# Side-chain replacements in a nanobody against an Escherichia DUF1311 protein

## The starting design

The starting design was a 125-residue nanobody, modelled with its CDR3 loop lying along a strand of the target, a DUF1311 domain-containing protein from Escherichia. All structures and outcomes here were computed, and no binding was measured.

Target sequence: MKQIIEKALTVLLMIYAGSAAAEGKVNDLCHIGNRVDKLEITNYPQGYTSPVSIDEGRLNEIYKYKVEITDLDDKESKKIVELLQMDYAEQEENVTNLRWRVNITSYQNKKCDIYFDGFGLCGKINGENVCFRHNEMIRWIESHISVFLHSVNE

Starting nanobody: QVQLQESGGGLVQAGGSLRLSCTTSGFTSNIHSISWFRQAPGEEREFVGAINLASGRTDYADSVKGRFTISRDNAKNTFYLQMNSLKTEDTAVYYCAAIEVDYLPGGRIRAILYWGQGTQVTVSS

This is the structural model for those sequences.
């Protein structure tokens, strides 16, 4: 117990000594209001291999699935905005092995572009490397699209 | 432009039957399937069943197999969900959905998912 606490304190001190890392809610960077117009999801599944690191550019070239969702009702729009209240922390280490892109377009044509690694632990927002606390967005996305993708993949 | 509209929801007693309709417009040859989903308050959307437009093959969630049947009337651009032997746990908003699919080079799949507005089904004990 005491050594775990000391390790955590050491990590926090190293973060503060290294840089002024920003923390906040994802939607503080996205500015998505109460109404989502469109959601575009790009995925390269975890079971697929890549001989090189998967950055944003590579993900958009090699993806297996790209799914657009339109006609979101008010309930689904509110859920997406709630998911955007997840916490993030900036980090200096480059996030590699991106497997998900979530592009959100609001009713007022504001856009938010979020990239995740395969488990949704870390990713990128507006090009900044970030890690997420309690990320539920990937689970929500999988619950809404996975049945369709299995059916069309045969 | 693809559009879907559900109708036929309402109040029904347990053990009863109800038929939902999904009226469609703007379908292209790239529309792969029509699916039915349902959502109870506080729950995630749940798959109910689907019909493949090319083959006519249907598939159903285990919870509704043998009770629900999907059918199609091409003359009216309408799909049906026949719900028999209804239970109180079938109470939900029911949605129809369509998926448009492009099979791209390299085995990639691009899709557009269209949702209807939903129709309420309430099964009373």
């Amino acid at each position: 117990m005491k050594q775990i606490i000391e390790k955590a304190l050491t990590v926090l001190l190293m973060i503060y000594a290294g840089s002024a890392a920003a923390e906040g809610k994802v939607n503080d960077l996205c500015h998505i209001g109460n109404r989502v117009d469109k959601l575009e999801i790009t995925n390269y599944p975890q079971g697929y291999t890549s001989p090189v690191s998967i950055d944003e550019g590579r993900l958009n070239e090699i993806y297996k699935y790209k799914v657009e969702i339109t006609d979101l009702d008010d309930k689904e729009s509110k859920k997406i905005v709630e998911l955007l209240q997840m916490d993030y922390a900036e980090q200096e280490e480059n996030v590699t092995n991106l497997r998900w892109r979530v592009n959100i377009t609001s009713y007022q044509n504001k856009k938010c572009d979020i990239y995740f690694d395969g488990f949704g632990l870390c990713g990128k927002i507006n090009g900044e490397n970030v890690c997420f606390r309690h990320n539920e967005m990937i689970r929500w996305i999988e619950s809404h699209i996975s049945v369709f993708l299995h059916s069309v993949n045969e | 432009q693809v559009q879907l509209q559900e109708s036929g929801g309402g109040l029904v007693q347990a053990g009863g039957s109800l038929r939902l309709s999904c009226t469609t417009s703007g379908f292209t040859s790239n529309i792969h399937s029509i699916s039915w989903f349902r959502q109870a308050p506080g729950e995630e959307r749940e798959f109910v069943g689907a019909i493949n437009l090319a083959s006519g093959r249907t598939d159903y969630a285990d919870s509704v197999k043998g009770r629900f049947t999907i059918s199609r009337d091409n003359a009216k651009n309408t799909f049906y969900l026949q719900m028999n032997s209804l239970k109180t746990e079938d109470t939900a908003v029911y949605y129809c959905a369509a998926i448009e699919v492009d099979y791209l080079p390299g085995g990639r799949i691009r899709a557009i998912l269209y949702w209807g507005q939903g129709t309420q089904v309430t099964v009373s004990s």

Numbering runs sequentially along each chain, not by an antibody scheme. CDR3 residues Ile109, Ala111 and Leu113 formed backbone hydrogen bonds with target Lys64, Lys66 and Glu68, like neighbouring strands in a sheet. Nearby, the nanobody's Phe37, Ala97, Ile99, Leu113 and Trp115 surrounded Phe148 on a target helix, while framework Arg45 formed a salt bridge with target Glu76.

## I109F

The first candidate put phenylalanine in place of nanobody Ile109, whose side chain rested against target Tyr65 and Val152. Predicted affinity fell sharply, and the starting design remained the running best. No reliable bound arrangement emerged. The ring may have been too bulky to fit while the backbones stayed paired.

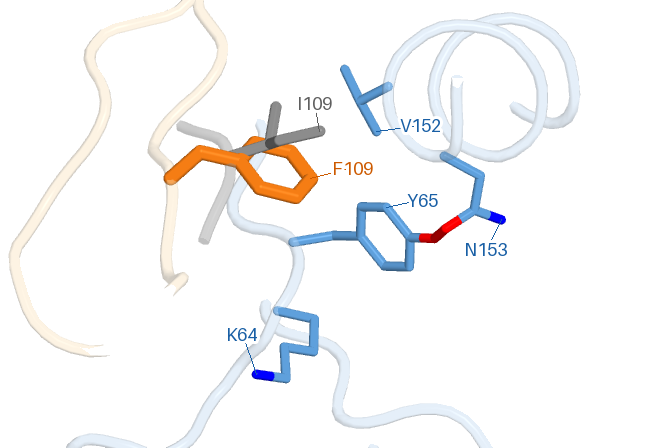
I109F near target Tyr65 and Val152, with the old side chain gray, the new one orange and target residues blue. The close-ups each come from a single predicted structure, whose polar contacts are dashed; only those that persist from model to model count as bonds in the text.

## R110P

Nanobody Arg110, which only grazed target Lys66, became proline. The result was a large fall in predicted affinity, with no dependable placement of the nanobody. Proline restricts the backbone and lacks an amide hydrogen, so it probably distorted the pairing segment.

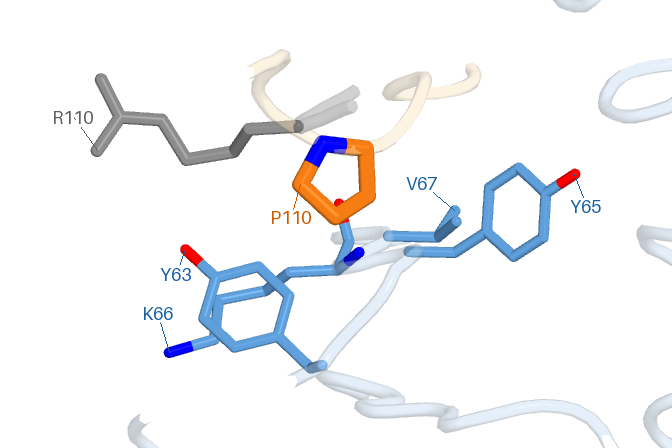
R110P laid onto the earlier design's pose, beside target Tyr63, Tyr65, Lys66 and Val67.

## I99F

Phenylalanine replaced nanobody Ile99, which touched target Phe148 and Val152. Predicted affinity dropped far below that of the running best. The complex was too uncertain to interpret, but a rigid ring may have crowded the helix despite being hydrophobic.

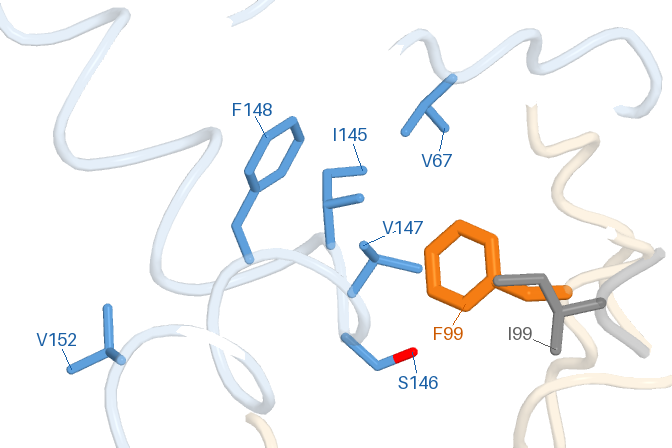
I99F with target Val67, Val147, Phe148 and Val152.

## I109D

This candidate exchanged nanobody Ile109, the neighbour of target Tyr65 and Val152, for aspartate. Predicted affinity fell steeply, and the binding geometry was left unresolved. Burying a carboxylate costs it its surrounding water, and this largely nonpolar patch presumably offered little in return.

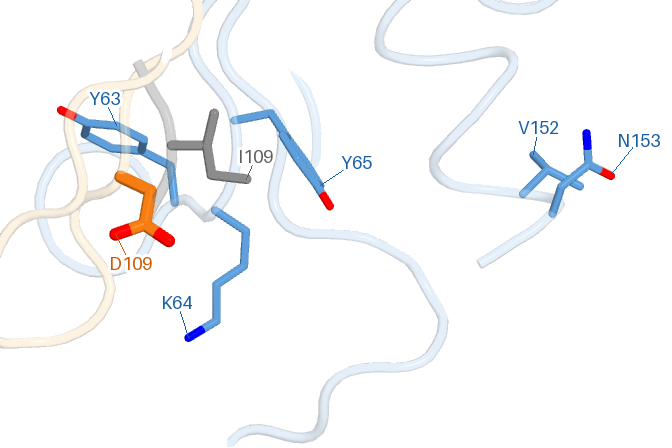
I109D beside target Lys64, Tyr65 and Val152.

## I109H

Histidine was next to take nanobody Ile109's place against target Tyr65 and Val152. It brought a large fall in predicted affinity and no trustworthy complex. With an aromatic, a charged and a polar ring replacement all disfavoured, the site appeared to need isoleucine's shape as well as its hydrophobicity.

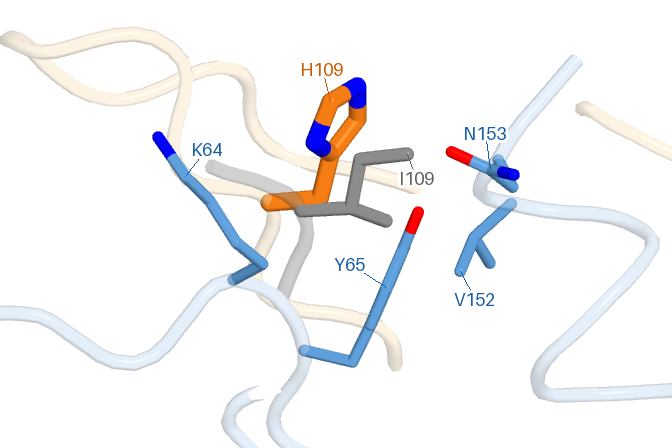
I109H with target Lys64, Tyr65, Val152 and Asn153.

## H32Y and R110I

Two nanobody replacements came together: tyrosine for His32 in CDR1, which touched target Val152, and isoleucine for Arg110, at the fringe of target Lys66. Predicted affinity fell heavily, so the starting design still stood. There were no reliable contacts to explain the loss, and neither replacement could be blamed individually.

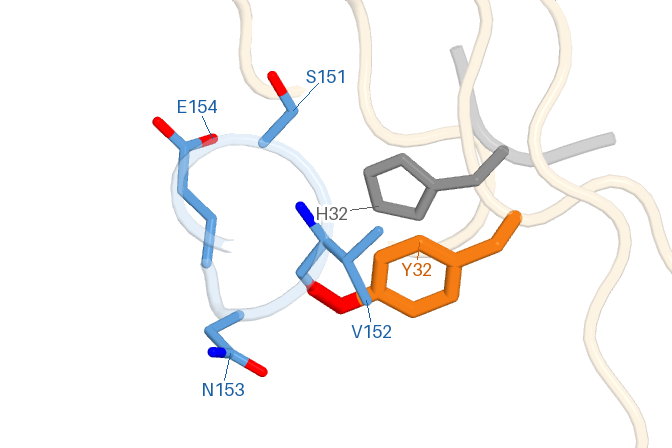
H32Y near target Ser151, Val152, Asn153 and Glu154.

## R110E

Glutamate reversed the charge of nanobody Arg110, which had scarcely met target Lys66. Predicted affinity rose, and this candidate became the running best. Glu110 lay against target Tyr63 and Lys66 and formed a hydrogen bond to Tyr63. A negative charge probably suited the neighbouring lysine better than a positive one, although no salt bridge appeared.

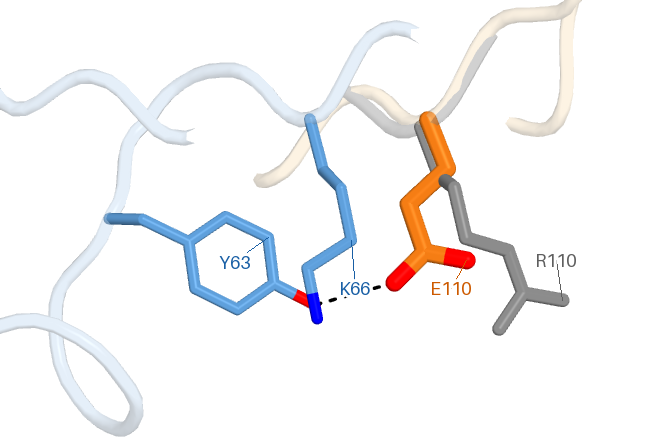
R110E beside target Tyr63 and Lys66.

## L113I

With R110E retained, nanobody Leu113 became isoleucine. The leucine had touched target Ile69 and Phe148 and paired with the backbone of Glu68. A rise in predicted affinity followed, and L113I was carried forward.

Ile113 kept those contacts, reached target Val67 and added backbone hydrogen bonding to Thr70. Isoleucine branches nearer the backbone than leucine does and tends to favour extended strands, which may have improved both packing and pairing.

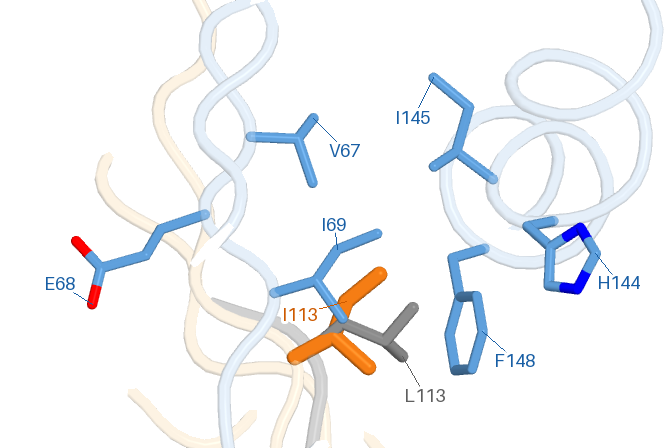
L113I among target Val67, Glu68, Ile69 and Phe148.

## I99L

Leucine replaced nanobody Ile99 against target Phe148 and Val152. Predicted affinity was essentially unchanged, and the running best kept its isoleucine. Leu99 held on to Phe148 but not Val152, and a hydrogen bond that nanobody Arg108 had acquired with target Tyr63 disappeared. Aliphatic contact with Phe148 seemed sufficient at this position.

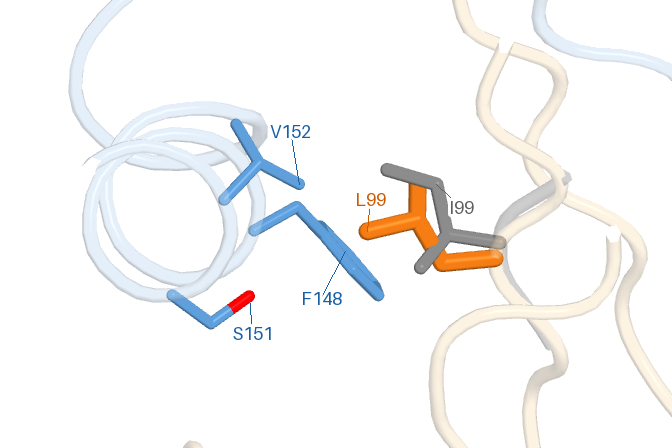
I99L near target Phe148, Ser151 and Val152.

## E110F and A111R

Nanobody Glu110, in contact with target Tyr63 and Lys66, became phenylalanine, while Ala111, paired through its backbone with target Lys66 and Glu68, became arginine. Predicted affinity fell a long way, and both were discarded.

The nanobody could not be placed with confidence. Losing glutamate's hydrogen bond could have mattered, as could pushing a long, charged side chain toward hydrophobic target residues, but the effects were not separated.

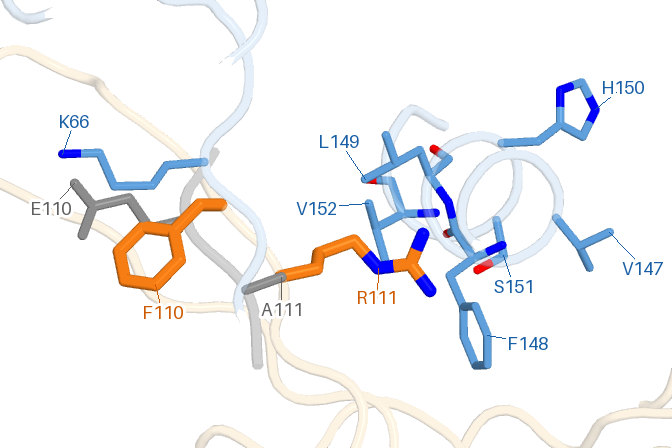
E110F and A111R laid onto the earlier design's pose, near target Lys66, Phe148, Leu149 and Val152.

## I99K and L104I

Here lysine replaced nanobody Ile99, beside target Phe148 and Val152, and isoleucine replaced nanobody Leu104, which brushed target Tyr63. The pair lowered predicted affinity greatly and gave no credible complex. A charge beside Phe148 was a plausible cause, though a contribution from L104I could not be excluded.

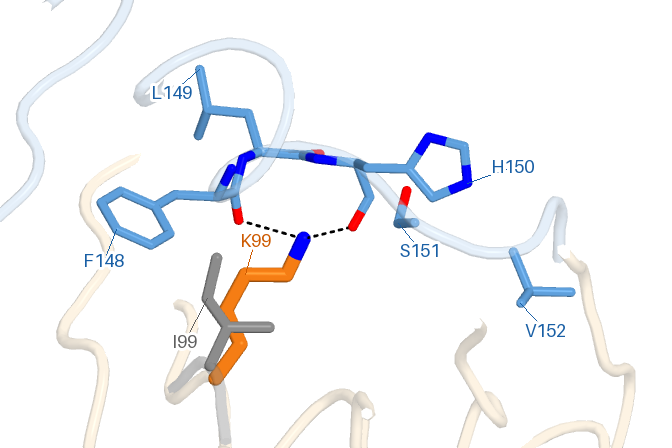
I99K alongside the target stretch from Phe148 to Val152.

## I99L and A111M

This candidate combined leucine at nanobody position 99 with methionine at 111. Ile99 had touched target Phe148 and Val152, whereas Ala111 had offered only backbone bonds to target Lys66 and Glu68. Predicted affinity rose, and both replacements joined R110E and L113I in the running best.

Met111 preserved the backbone pairing and reached target Tyr65 and Val67 on the strand, plus Leu149 and Val152 on the helical face. Leu99 touched Phe148 alone. Nanobody Ala97 lost its contact with Phe148, and Ile113 its bonding to target Thr70. Since I99L alone had been neutral, the gain probably came from methionine, whose flexible, nonpolar chain could fill space that alanine left empty.

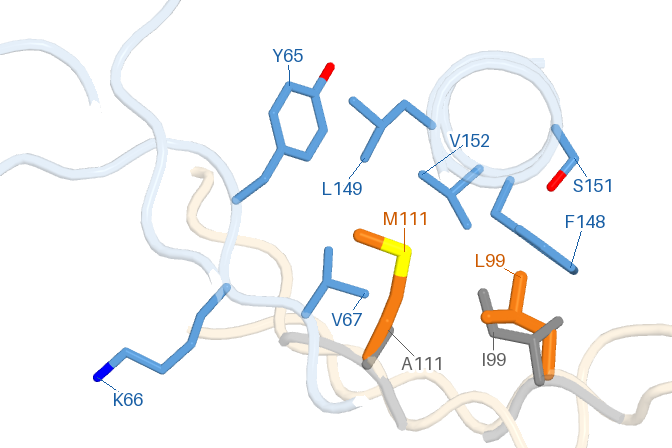
I99L and A111M with target Tyr65, Val67, Phe148, Leu149 and Val152.

## R108K

Nanobody Arg108, which leaned on target Tyr63 and hydrogen-bonded to it, became lysine. Predicted affinity held about level, so arginine stayed. Lys108 still touched Tyr63 but bonded instead to the backbone of target Glu61, apparently an even trade between two long, positive side chains.

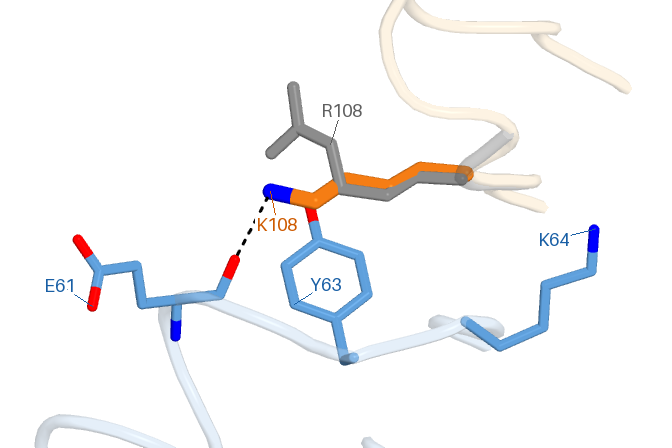
R108K near target Glu61, Tyr63 and Lys64.

## L99N

Asparagine replaced nanobody Leu99, which sat against target Phe148. Predicted affinity fell markedly, and leucine was retained. Asn99 merely skimmed target Ser151, the nanobody shifted, and its Met111 lost contact with target Tyr65. Asparagine is near leucine in size, so its polarity was the likelier problem.

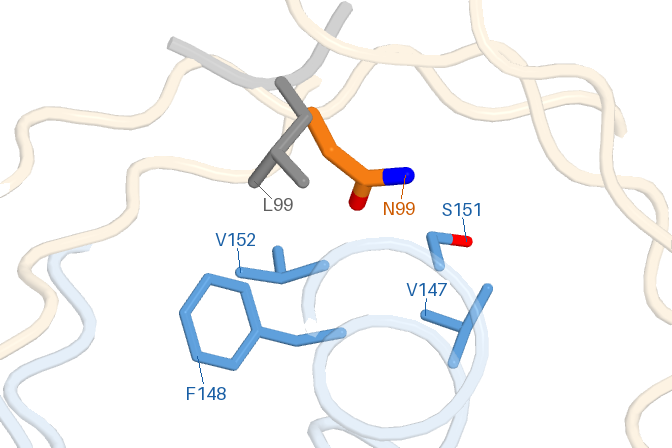
L99N beside target Val147, Phe148, Ser151 and Val152.

## I113K

Lysine replaced nanobody Ile113, whose side chain met target Val67, Ile69 and Phe148. The fall in predicted affinity was large, and the candidate was set aside.

Lys113 kept the backbone bond to target Glu68 and the contact with Phe148, but lost Val67 and Ile69. The nanobody moved, separating its Ile112 from Glu68 and its Trp115 from Phe148. A charged, unbranched chain probably fitted this hydrophobic cluster poorly.

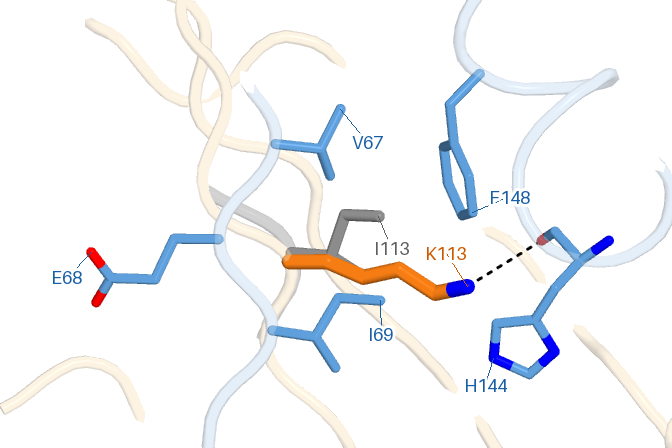
I113K among target Val67, Glu68, Ile69 and Phe148.

## The overall best design

The best design carried I99L, R110E, A111M and L113I. Its predicted affinity was far above that of the start, and its interface was modelled with confidence.

Final nanobody: QVQLQESGGGLVQAGGSLRLSCTTSGFTSNIHSISWFRQAPGEEREFVGAINLASGRTDYADSVKGRFTISRDNAKNTFYLQMNSLKTEDTAVYYCAALEVDYLPGGRIEMIIYWGQGTQVTVSS

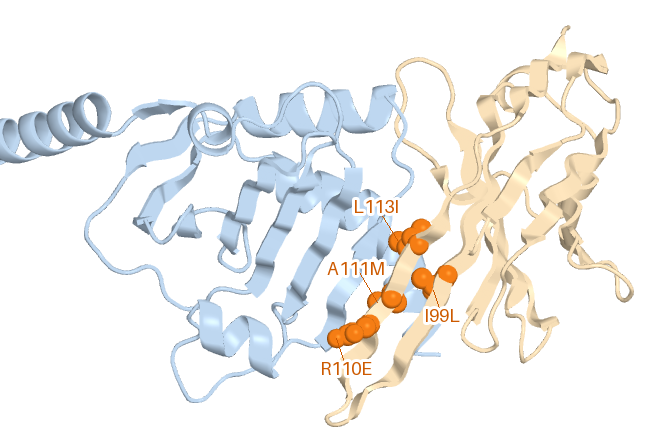
The whole final complex, with the target pale blue, the nanobody pale orange and the side chains at I99L, R110E, A111M and L113I as orange spheres.

## What this target wants from a binder

The predictions favoured an extended CDR3 whose positions 109, 111 and 113 paired with the backbone of target Lys64, Lys66 and Glu68 while presenting nonpolar side chains. The preferred residues were isoleucine at 109 against target Tyr65 and Val152, methionine at 111 between strand and helix, and isoleucine at 113 against Val67, Ile69 and Phe148. Binder position 99 accepted isoleucine or leucine, joining framework Phe37 and Trp115 around target Phe148. Near target Tyr63, glutamate was favoured at binder position 110, and either arginine or lysine served at 108.

The predictions disfavoured proline at 110, rings or aspartate at 109, phenylalanine or asparagine at 99, and lysine at 113. Positive charges at 99 and 111 were also suspect, although each was tried only alongside another replacement.